Designing a minibinder against a Phycisphaerae protein-tyrosine-phosphatase

The target is a protein-tyrosine-phosphatase from Phycisphaerae.

Target sequence: MQPDGSPIRVLFLCLGNICRSPAAEGIFIHRARERGVLDRFEVDSAGLGGWHAGERPDPRTLAEAARRGIHVPSIARQLAERDLDHHHVIVYMDAQNRAGLERRGAPRDRLRAMSSFRPDAGPDDVADPYEHGPEAFVAMFDHLERAVDGMLDELAGGDSSRAAGARGVRR

Starting binder sequence: MHFDYLTPEEAEELEEIFEKFERKDKNGERLSKEDEEEFTRAYKKLKNPAGKREVIKVMKQFVPLLQ

A model of the two together, with the target as the first chain:
């Protein structure tokens, strides 16, 4: 929650915006809703490349999300210049993503590796599953779920204990 | 580069695009917005999912040249 009570604006970023960043977006929304803190966030995703623009997430991403009861709302889009000033935190999946964001002038103080939110030991990168089989998509979701839980602990942990609680605005 | 799942016409077009990207990489140049759009148009015409995956595998080598 921002000091003025407005939502924290979060962007998940990967290369194509059909596997990793859509999964992160869907998982974040799902878990934030379960914690009653979704209204504290504005959540989006984008890709460095634009060649998937307009596409729904990869069918393998959607299949794994469905098995976990997670809705993934994403429609692929390319990162735009406006994104660099709009979001409070831009969460990238690997070192190549980070380098691309820096080349485009993203403020370094807004950039976080997805894996930096994990509370436990694990890989520094969320590996791109695109060229791999179903087990890579399972591993991607396992990684992202751990990282999203840590992200919510960091960004919403203190604020979620208010007396008005997880609901935010009453009816 | 080799594309098992593209038609000859699709392969020829993508090969020309990637050869240009290779020349730009060798010369220390970046891809222009027009280069990215040219790739995207060629990519969007592809029909075979396995061919799409082959093409993305190659394109990933040129991601450092974007912008």

All structures and binding effects described here are computed predictions, not measurements.

Round 1 puts methionine in place of Ile56, a residue in the binder's third helix that rests against the target's Trp51 and Tyr130. Relative to the starting design, predicted binding stays about the same. Methionine reaches the same rings, suggesting that either hydrophobic side chain can fill the space. Elsewhere, binder Tyr43 gains a hydrogen bond to target Tyr130, while binder Arg53 comes near the like-charged target Arg60. The starting design remains the current lead.

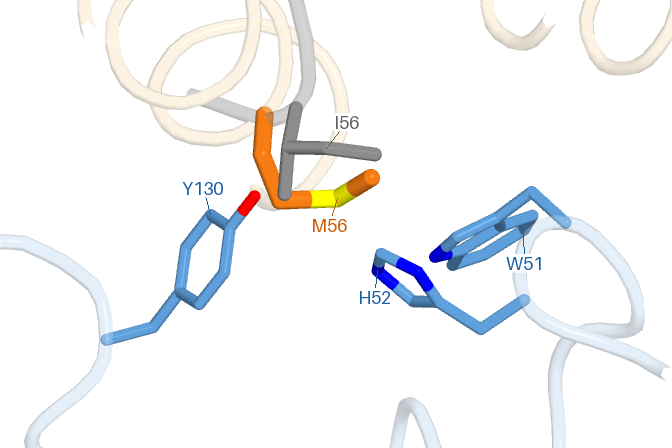
Methionine in place of Ile56 beside target Trp51, His52 and Tyr130, with the old side chain gray, the new one orange and target residues blue. These views use one predicted model apiece and draw its polar contacts as dashes; only those that persist from model to model count as bonds in the text.

Round 2 tries methionine in place of Leu66, in the binder's C-terminal loop, where leucine only grazes the target's Leu48, Arg103 and Arg104. The predicted outcome is a gain of affinity. Met66 settles against target Trp51, probably because its longer, unbranched side chain can reach a ring that leucine misses. This variant becomes the current lead.

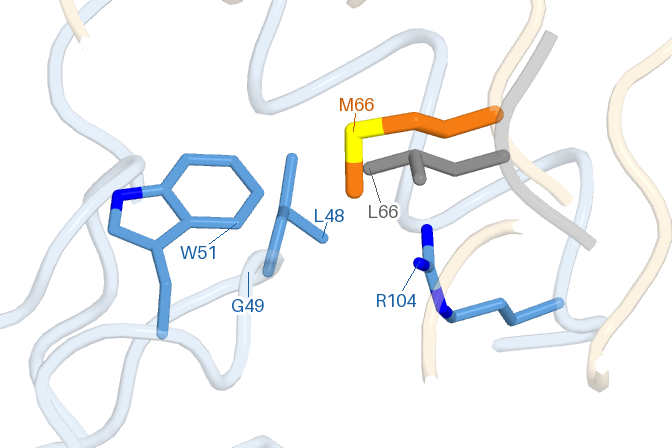
Methionine in place of Leu66, with target Leu48, Gly49, Trp51 and Arg104.

Round 3 puts threonine in place of Arg30, a binder loop residue lying close to another positive charge, the target's Arg103. As a result, computed affinity is neither gained nor lost. Thr30 has no lasting contact with the target, and the charge repulsion it removes seems to matter little. Arg30 stays.

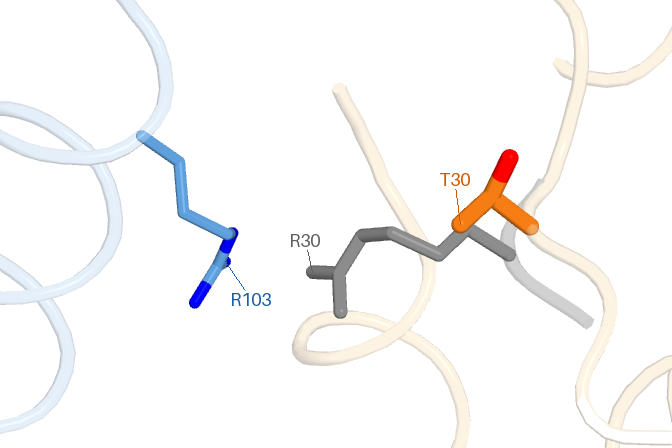
Threonine in place of Arg30, with target Arg103.

Round 4 combines glutamate in place of Asp25, arginine in place of Lys44, methionine in place of Ile56 and phenylalanine in place of Met59. Asp25, in the binder's first helix, makes no regular target contact, and Lys44, in the second, hydrogen-bonds to the backbone of target Ala53. In the third helix, Ile56 lies against target Trp51 and Tyr130, and Met59 against Trp51. Relative to the current lead, the combination is predicted to favor complex formation.

Glu25 stays off the interface, Arg44 bonds to the backbone of both target Trp51 and Ala53, and Met56 and Phe59 keep their predecessors' partners. The bond from binder Tyr43 to target Tyr130 appears again, and binder Lys60 now leans on target Glu131. Phenylalanine may suit the broad tryptophan ring, and arginine offers more hydrogen-bond donors than lysine, but neither is tested alone. All four replacements pass into the current lead.

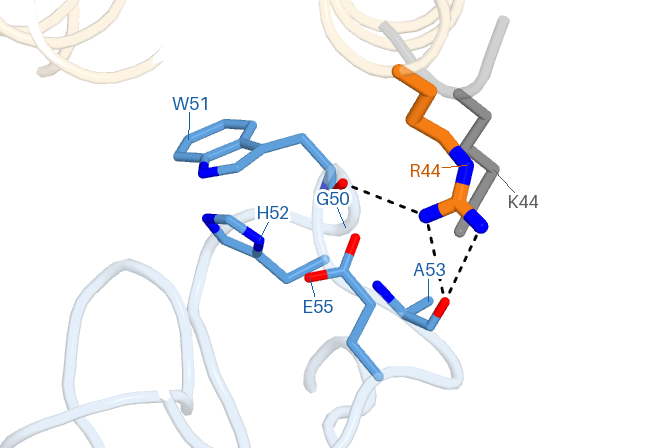
Arginine in place of Lys44, with target Gly50, Trp51, His52, Ala53 and Glu55.

Round 5 tests histidine in place of Lys57, in the third helix, where lysine just brushes the target's Glu131. The variant shows essentially unchanged binding in the prediction. His57 lies against Glu131 and hydrogen-bonds to it, while binder Lys60 loses its packing there, so one contact may simply be traded for another. The replacement is not kept.

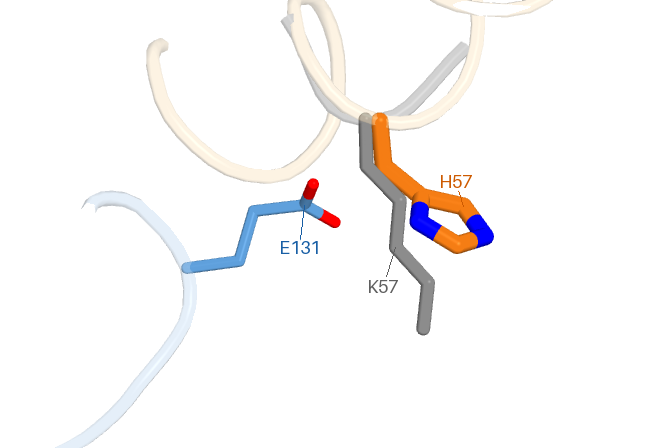
Histidine in place of Lys57, with target Glu131.

Round 6 brings tryptophan in place of Tyr43, glutamate in place of Arg53, isoleucine in place of Val63 and alanine in place of Pro64. Tyr43, in the second helix, sits against target Trp51 and His52 and bonds to Tyr130. In the third helix, Arg53 rests on target Tyr130 near Arg60, Val63 contacts target Leu15, Gln96 and Arg103, and Pro64 skims the last two. Under these replacements, the interface is predicted to become far weaker. No reliable placement of the binder emerges, so there are no new contacts to read. Larger side chains at 43 and 63 could crowd the interface, but the cause cannot be isolated. The current lead stands.

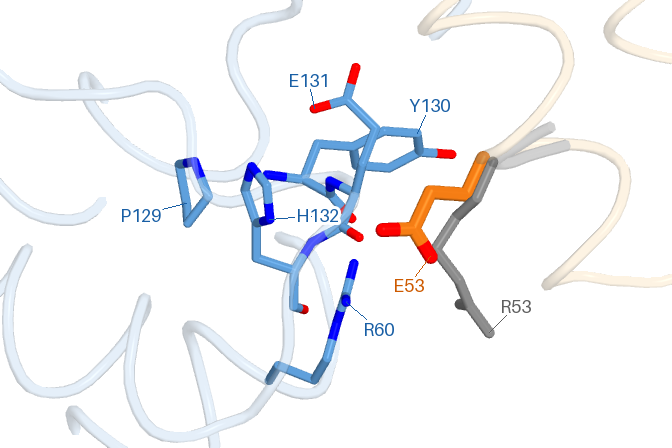
Glutamate in place of Arg53, laid onto the earlier design's pose, with target Arg60, Pro129, Tyr130, Glu131 and His132.

Round 7 puts leucine in place of Arg53, which lies on target Tyr130 with its charge close to target Arg60. Against the current lead, modelled binding persists about unchanged. Leu53 covers Tyr130 and Glu131 and removes the like-charge pairing, while binder Lys60 again loses its packing on Glu131. Nonpolar contact seems to serve here with or without a charge. Arg53 is retained.

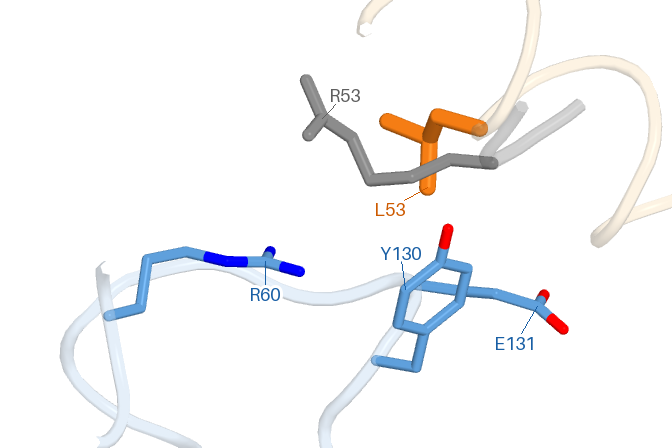
Leucine in place of Arg53, with target Arg60, Tyr130 and Glu131.

Round 8 combines histidine in place of Thr40, histidine in place of Lys57, leucine in place of Lys60 and tyrosine in place of Val63. Thr40, in the second helix, touches target Trp51, and Lys57 grazes target Glu131. Lys60, in the third helix, lies along target Leu15 and Glu131 and forms salt bridges with Asp128 and Glu131. Val63 meets target Leu15 and Gln96, and its backbone bonds to Arg103. The prediction is a large loss of affinity, with no trustworthy bound arrangement. His57 alone is neutral, so suspicion falls on the missing salt bridges and the added bulk at 40 and 63. Nothing is carried forward.

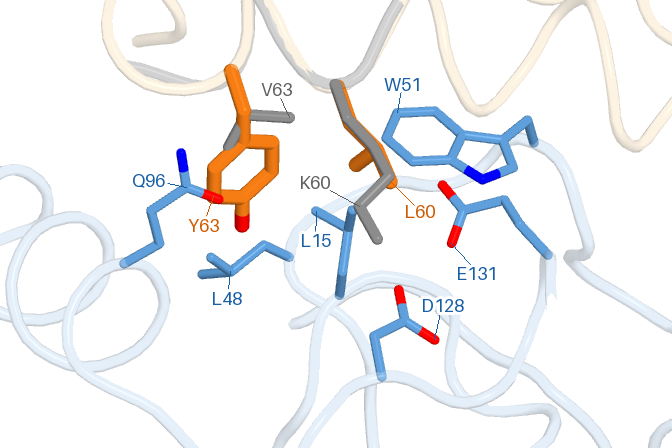
Leucine in place of Lys60 and tyrosine in place of Val63, laid onto the earlier design's pose, with target Leu15, Leu48, Trp51, Gln96, Asp128 and Glu131.

Round 9 puts threonine in place of Phe39, isoleucine in place of Thr40, lysine in place of Arg44 and arginine in place of Lys52. Phe39 and Thr40 press on target Trp51 from the second helix, and Arg44 bonds to the backbone of target Trp51 and Ala53. Lys52, in the third helix, hardly reaches target Glu55 and Tyr130. As a result of these replacements, predicted affinity falls.

Thr39 hydrogen-bonds to target Trp51, Ile40 contacts Gly50 and Trp51, and Lys44 keeps only the Ala53 bond. Salt bridges form from binder Arg52 to target Glu55 and from binder Glu36 to target Arg104, while binder Lys60 loses its packing on target Glu131. The new polar contacts may not repay the loss of an aromatic ring against Trp51, though no replacement is isolated. The current lead is unchanged.

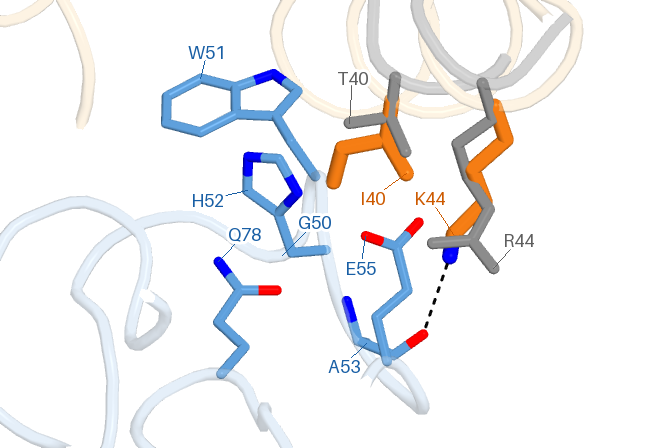
Lysine in place of Arg44 and isoleucine in place of Thr40, with target Gly50, Trp51, His52, Ala53, Glu55 and Gln78.

Round 10 tries phenylalanine in place of Tyr43, whose ring lies against target Trp51 and His52 and whose hydroxyl bonds to target Tyr130. Relative to the current lead, this seems in the model to favor complex formation. Phe43 keeps the ring contacts and gives up the hydrogen bond. A partly buried hydroxyl may cost more in shed water than its bond returns. This variant becomes the current lead.

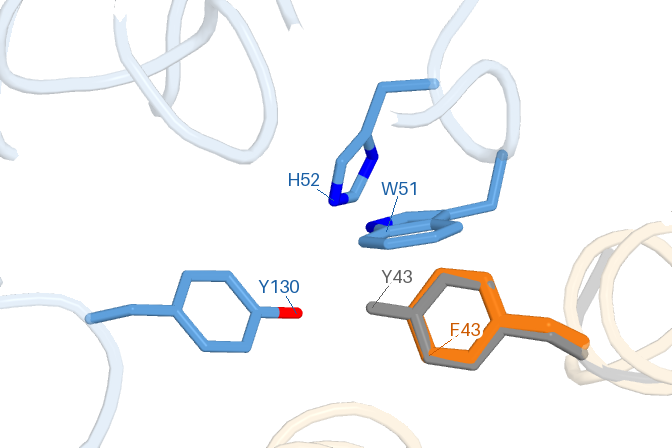
Phenylalanine in place of Tyr43, with target Trp51, His52 and Tyr130.

Round 11 puts tryptophan in place of Thr40, the small second-helix residue against target Trp51. The variant shows greatly reduced predicted binding and cannot be placed on the target with confidence. There is probably no room for so large a ring, which would also fit the result with histidine here in round 8. Thr40 stays.

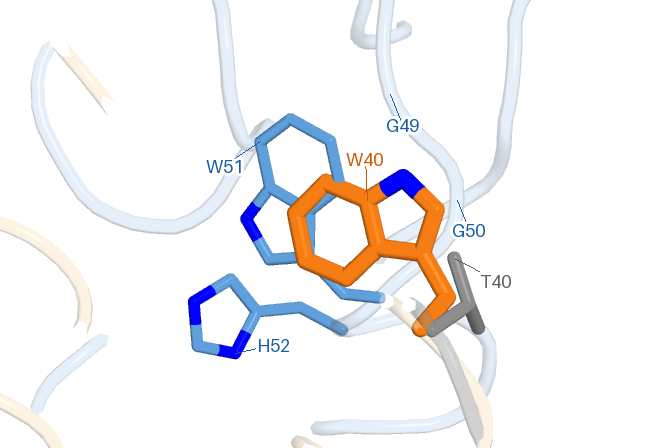
Tryptophan in place of Thr40, laid onto the earlier design's pose, with target Gly49, Gly50, Trp51 and His52.

Round 12 combines aspartate in place of Glu36, glutamate in place of Val63, isoleucine in place of Met66 and aspartate in place of Gln67. Glu36, in the second helix, has no consistent partner, while Val63 nestles against target Leu15 and Gln96. Met66 rests on target Trp51, and Met66 and Gln67 make backbone hydrogen bonds to target Arg103 and Arg104, respectively. Under these replacements, the modelled interface becomes much weaker, and the binder's position is uncertain. A charge pressed against Leu15 and a shorter reach toward Trp51 are plausible causes that cannot be separated. The set is dropped.

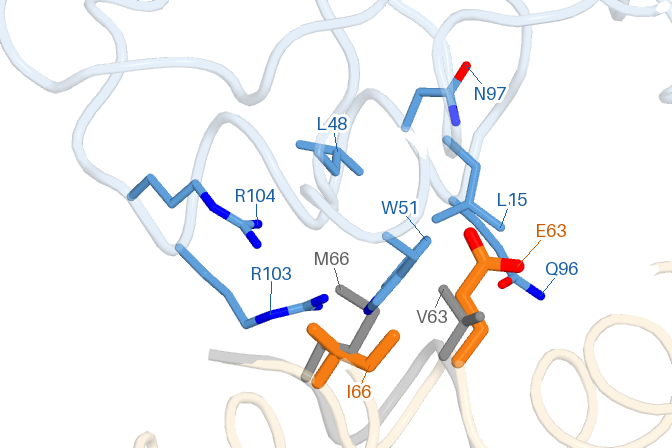
Isoleucine in place of Met66 and glutamate in place of Val63, with target Leu15, Leu48, Trp51, Gln96, Asn97, Arg103 and Arg104.

Round 13 tests histidine in place of Lys60, which runs along target Leu15, Asp128 and Glu131 and pairs its charge with both acids. Compared with the current lead, computed binding deteriorates. His60 touches and hydrogen-bonds to Glu131, but the salt bridges and the Leu15 contact are gone. New contacts from binder Lys57 to target Glu131 and binder Met66 to target Leu48 do not compensate. Histidine is probably too short and too seldom charged for this spot, and Lys60 stays.

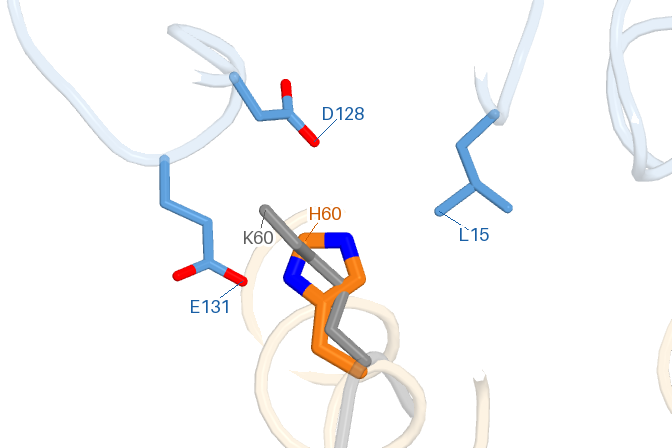
Histidine in place of Lys60, with target Leu15, Asp128 and Glu131.

Round 14 brings lysine in place of Asp4, threonine in place of Arg30, lysine in place of Arg44 and serine in place of Met56. Asp4, in the binder's N-terminal loop, has no steady partner, Arg30 lies against target Arg103, and Arg44 bonds to the backbone of target Ala53. Met56 spans target Trp51 and Tyr130. The predicted outcome is a steep loss of affinity, without a dependable model of the complex. Thr30 and Lys44 are each tolerated in earlier designs, so the small, polar serine between the target's rings is the likeliest cause, though it is not tested alone. None is kept.

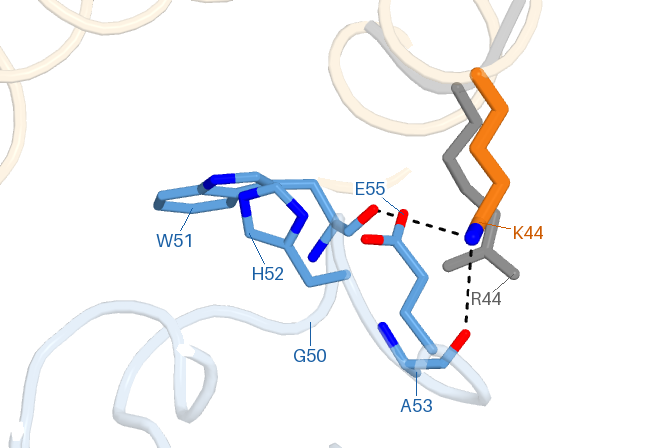
Lysine in place of Arg44, with target Gly50, Trp51, His52, Ala53 and Glu55.

Round 15 puts asparagine in place of Lys60, the residue that touches target Leu15 and bridges Asp128 and Glu131. As a result, affinity is predicted to drop. Asn60 keeps only a hydrogen bond to Glu131, while binder Pro64 moves against target Gln96. As with histidine, a neutral hydrogen bond appears to be a poor substitute for charge pairing. The current lead holds.

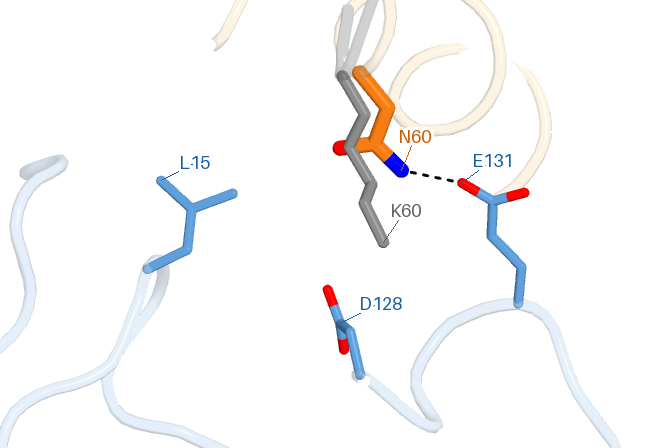
Asparagine in place of Lys60, with target Leu15, Asp128 and Glu131.

Round 16 tries valine in place of Lys60, again changing the partner of target Leu15, Asp128 and Glu131. Relative to the current lead, this is predicted to disfavor complex formation. Val60 makes only glancing contact with target Leu15 and Gln96, and it lacks both the reach and the charge that the acids seem to need. Lys60 is retained.

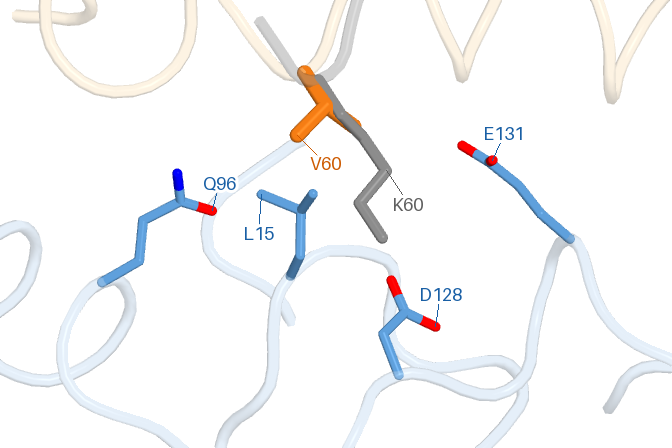
Valine in place of Lys60, with target Leu15, Gln96, Asp128 and Glu131.

The best design overall is the one from round 10, which carries Glu25, Phe43, Arg44, Met56, Phe59 and Met66. It is predicted to bind far better than the starting design, with a confidently modelled interface.

Final binder sequence: MHFDYLTPEEAEELEEIFEKFERKEKNGERLSKEDEEEFTRAFRKLKNPAGKREVMKVFKQFVPLMQ

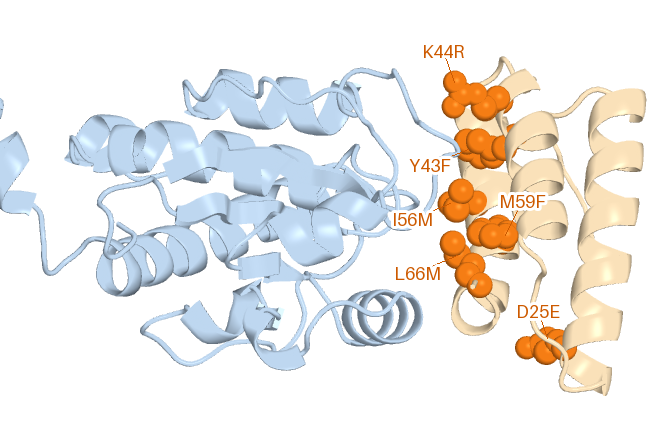
The whole final complex, with the target pale blue, the binder pale orange and the side chains that differ from the start as orange spheres.

Against this target, the predictions favor a hydrophobic cradle around its Trp51, built from binder Phe39, Phe43, Met56, Phe59 and Met66, with the small Thr40 alongside. Position 43 does better with phenylalanine than tyrosine, 56 accepts isoleucine or methionine, and 66 does better with methionine than leucine. They also favor a long, positive side chain at binder position 60, where lysine pairs with target Asp128 and Glu131. Binder Val63 fits against target Leu15 and Gln96, Arg44 bonds to the backbone of target Ala53, and the backbone of the binder's tail meets target Arg103 and Arg104. Binder positions 30, 53 and 57 each tolerate the single replacement tried there.

The clearest things to avoid, by these predictions, are tryptophan at binder position 40 and shorter, neutral residues at 60. Small polar residues at 39 or 56, and bulk or charge at 63, also look unfavorable, though that evidence comes only from combined replacements. An added hydrogen bond or salt bridge does not by itself promise better predicted binding.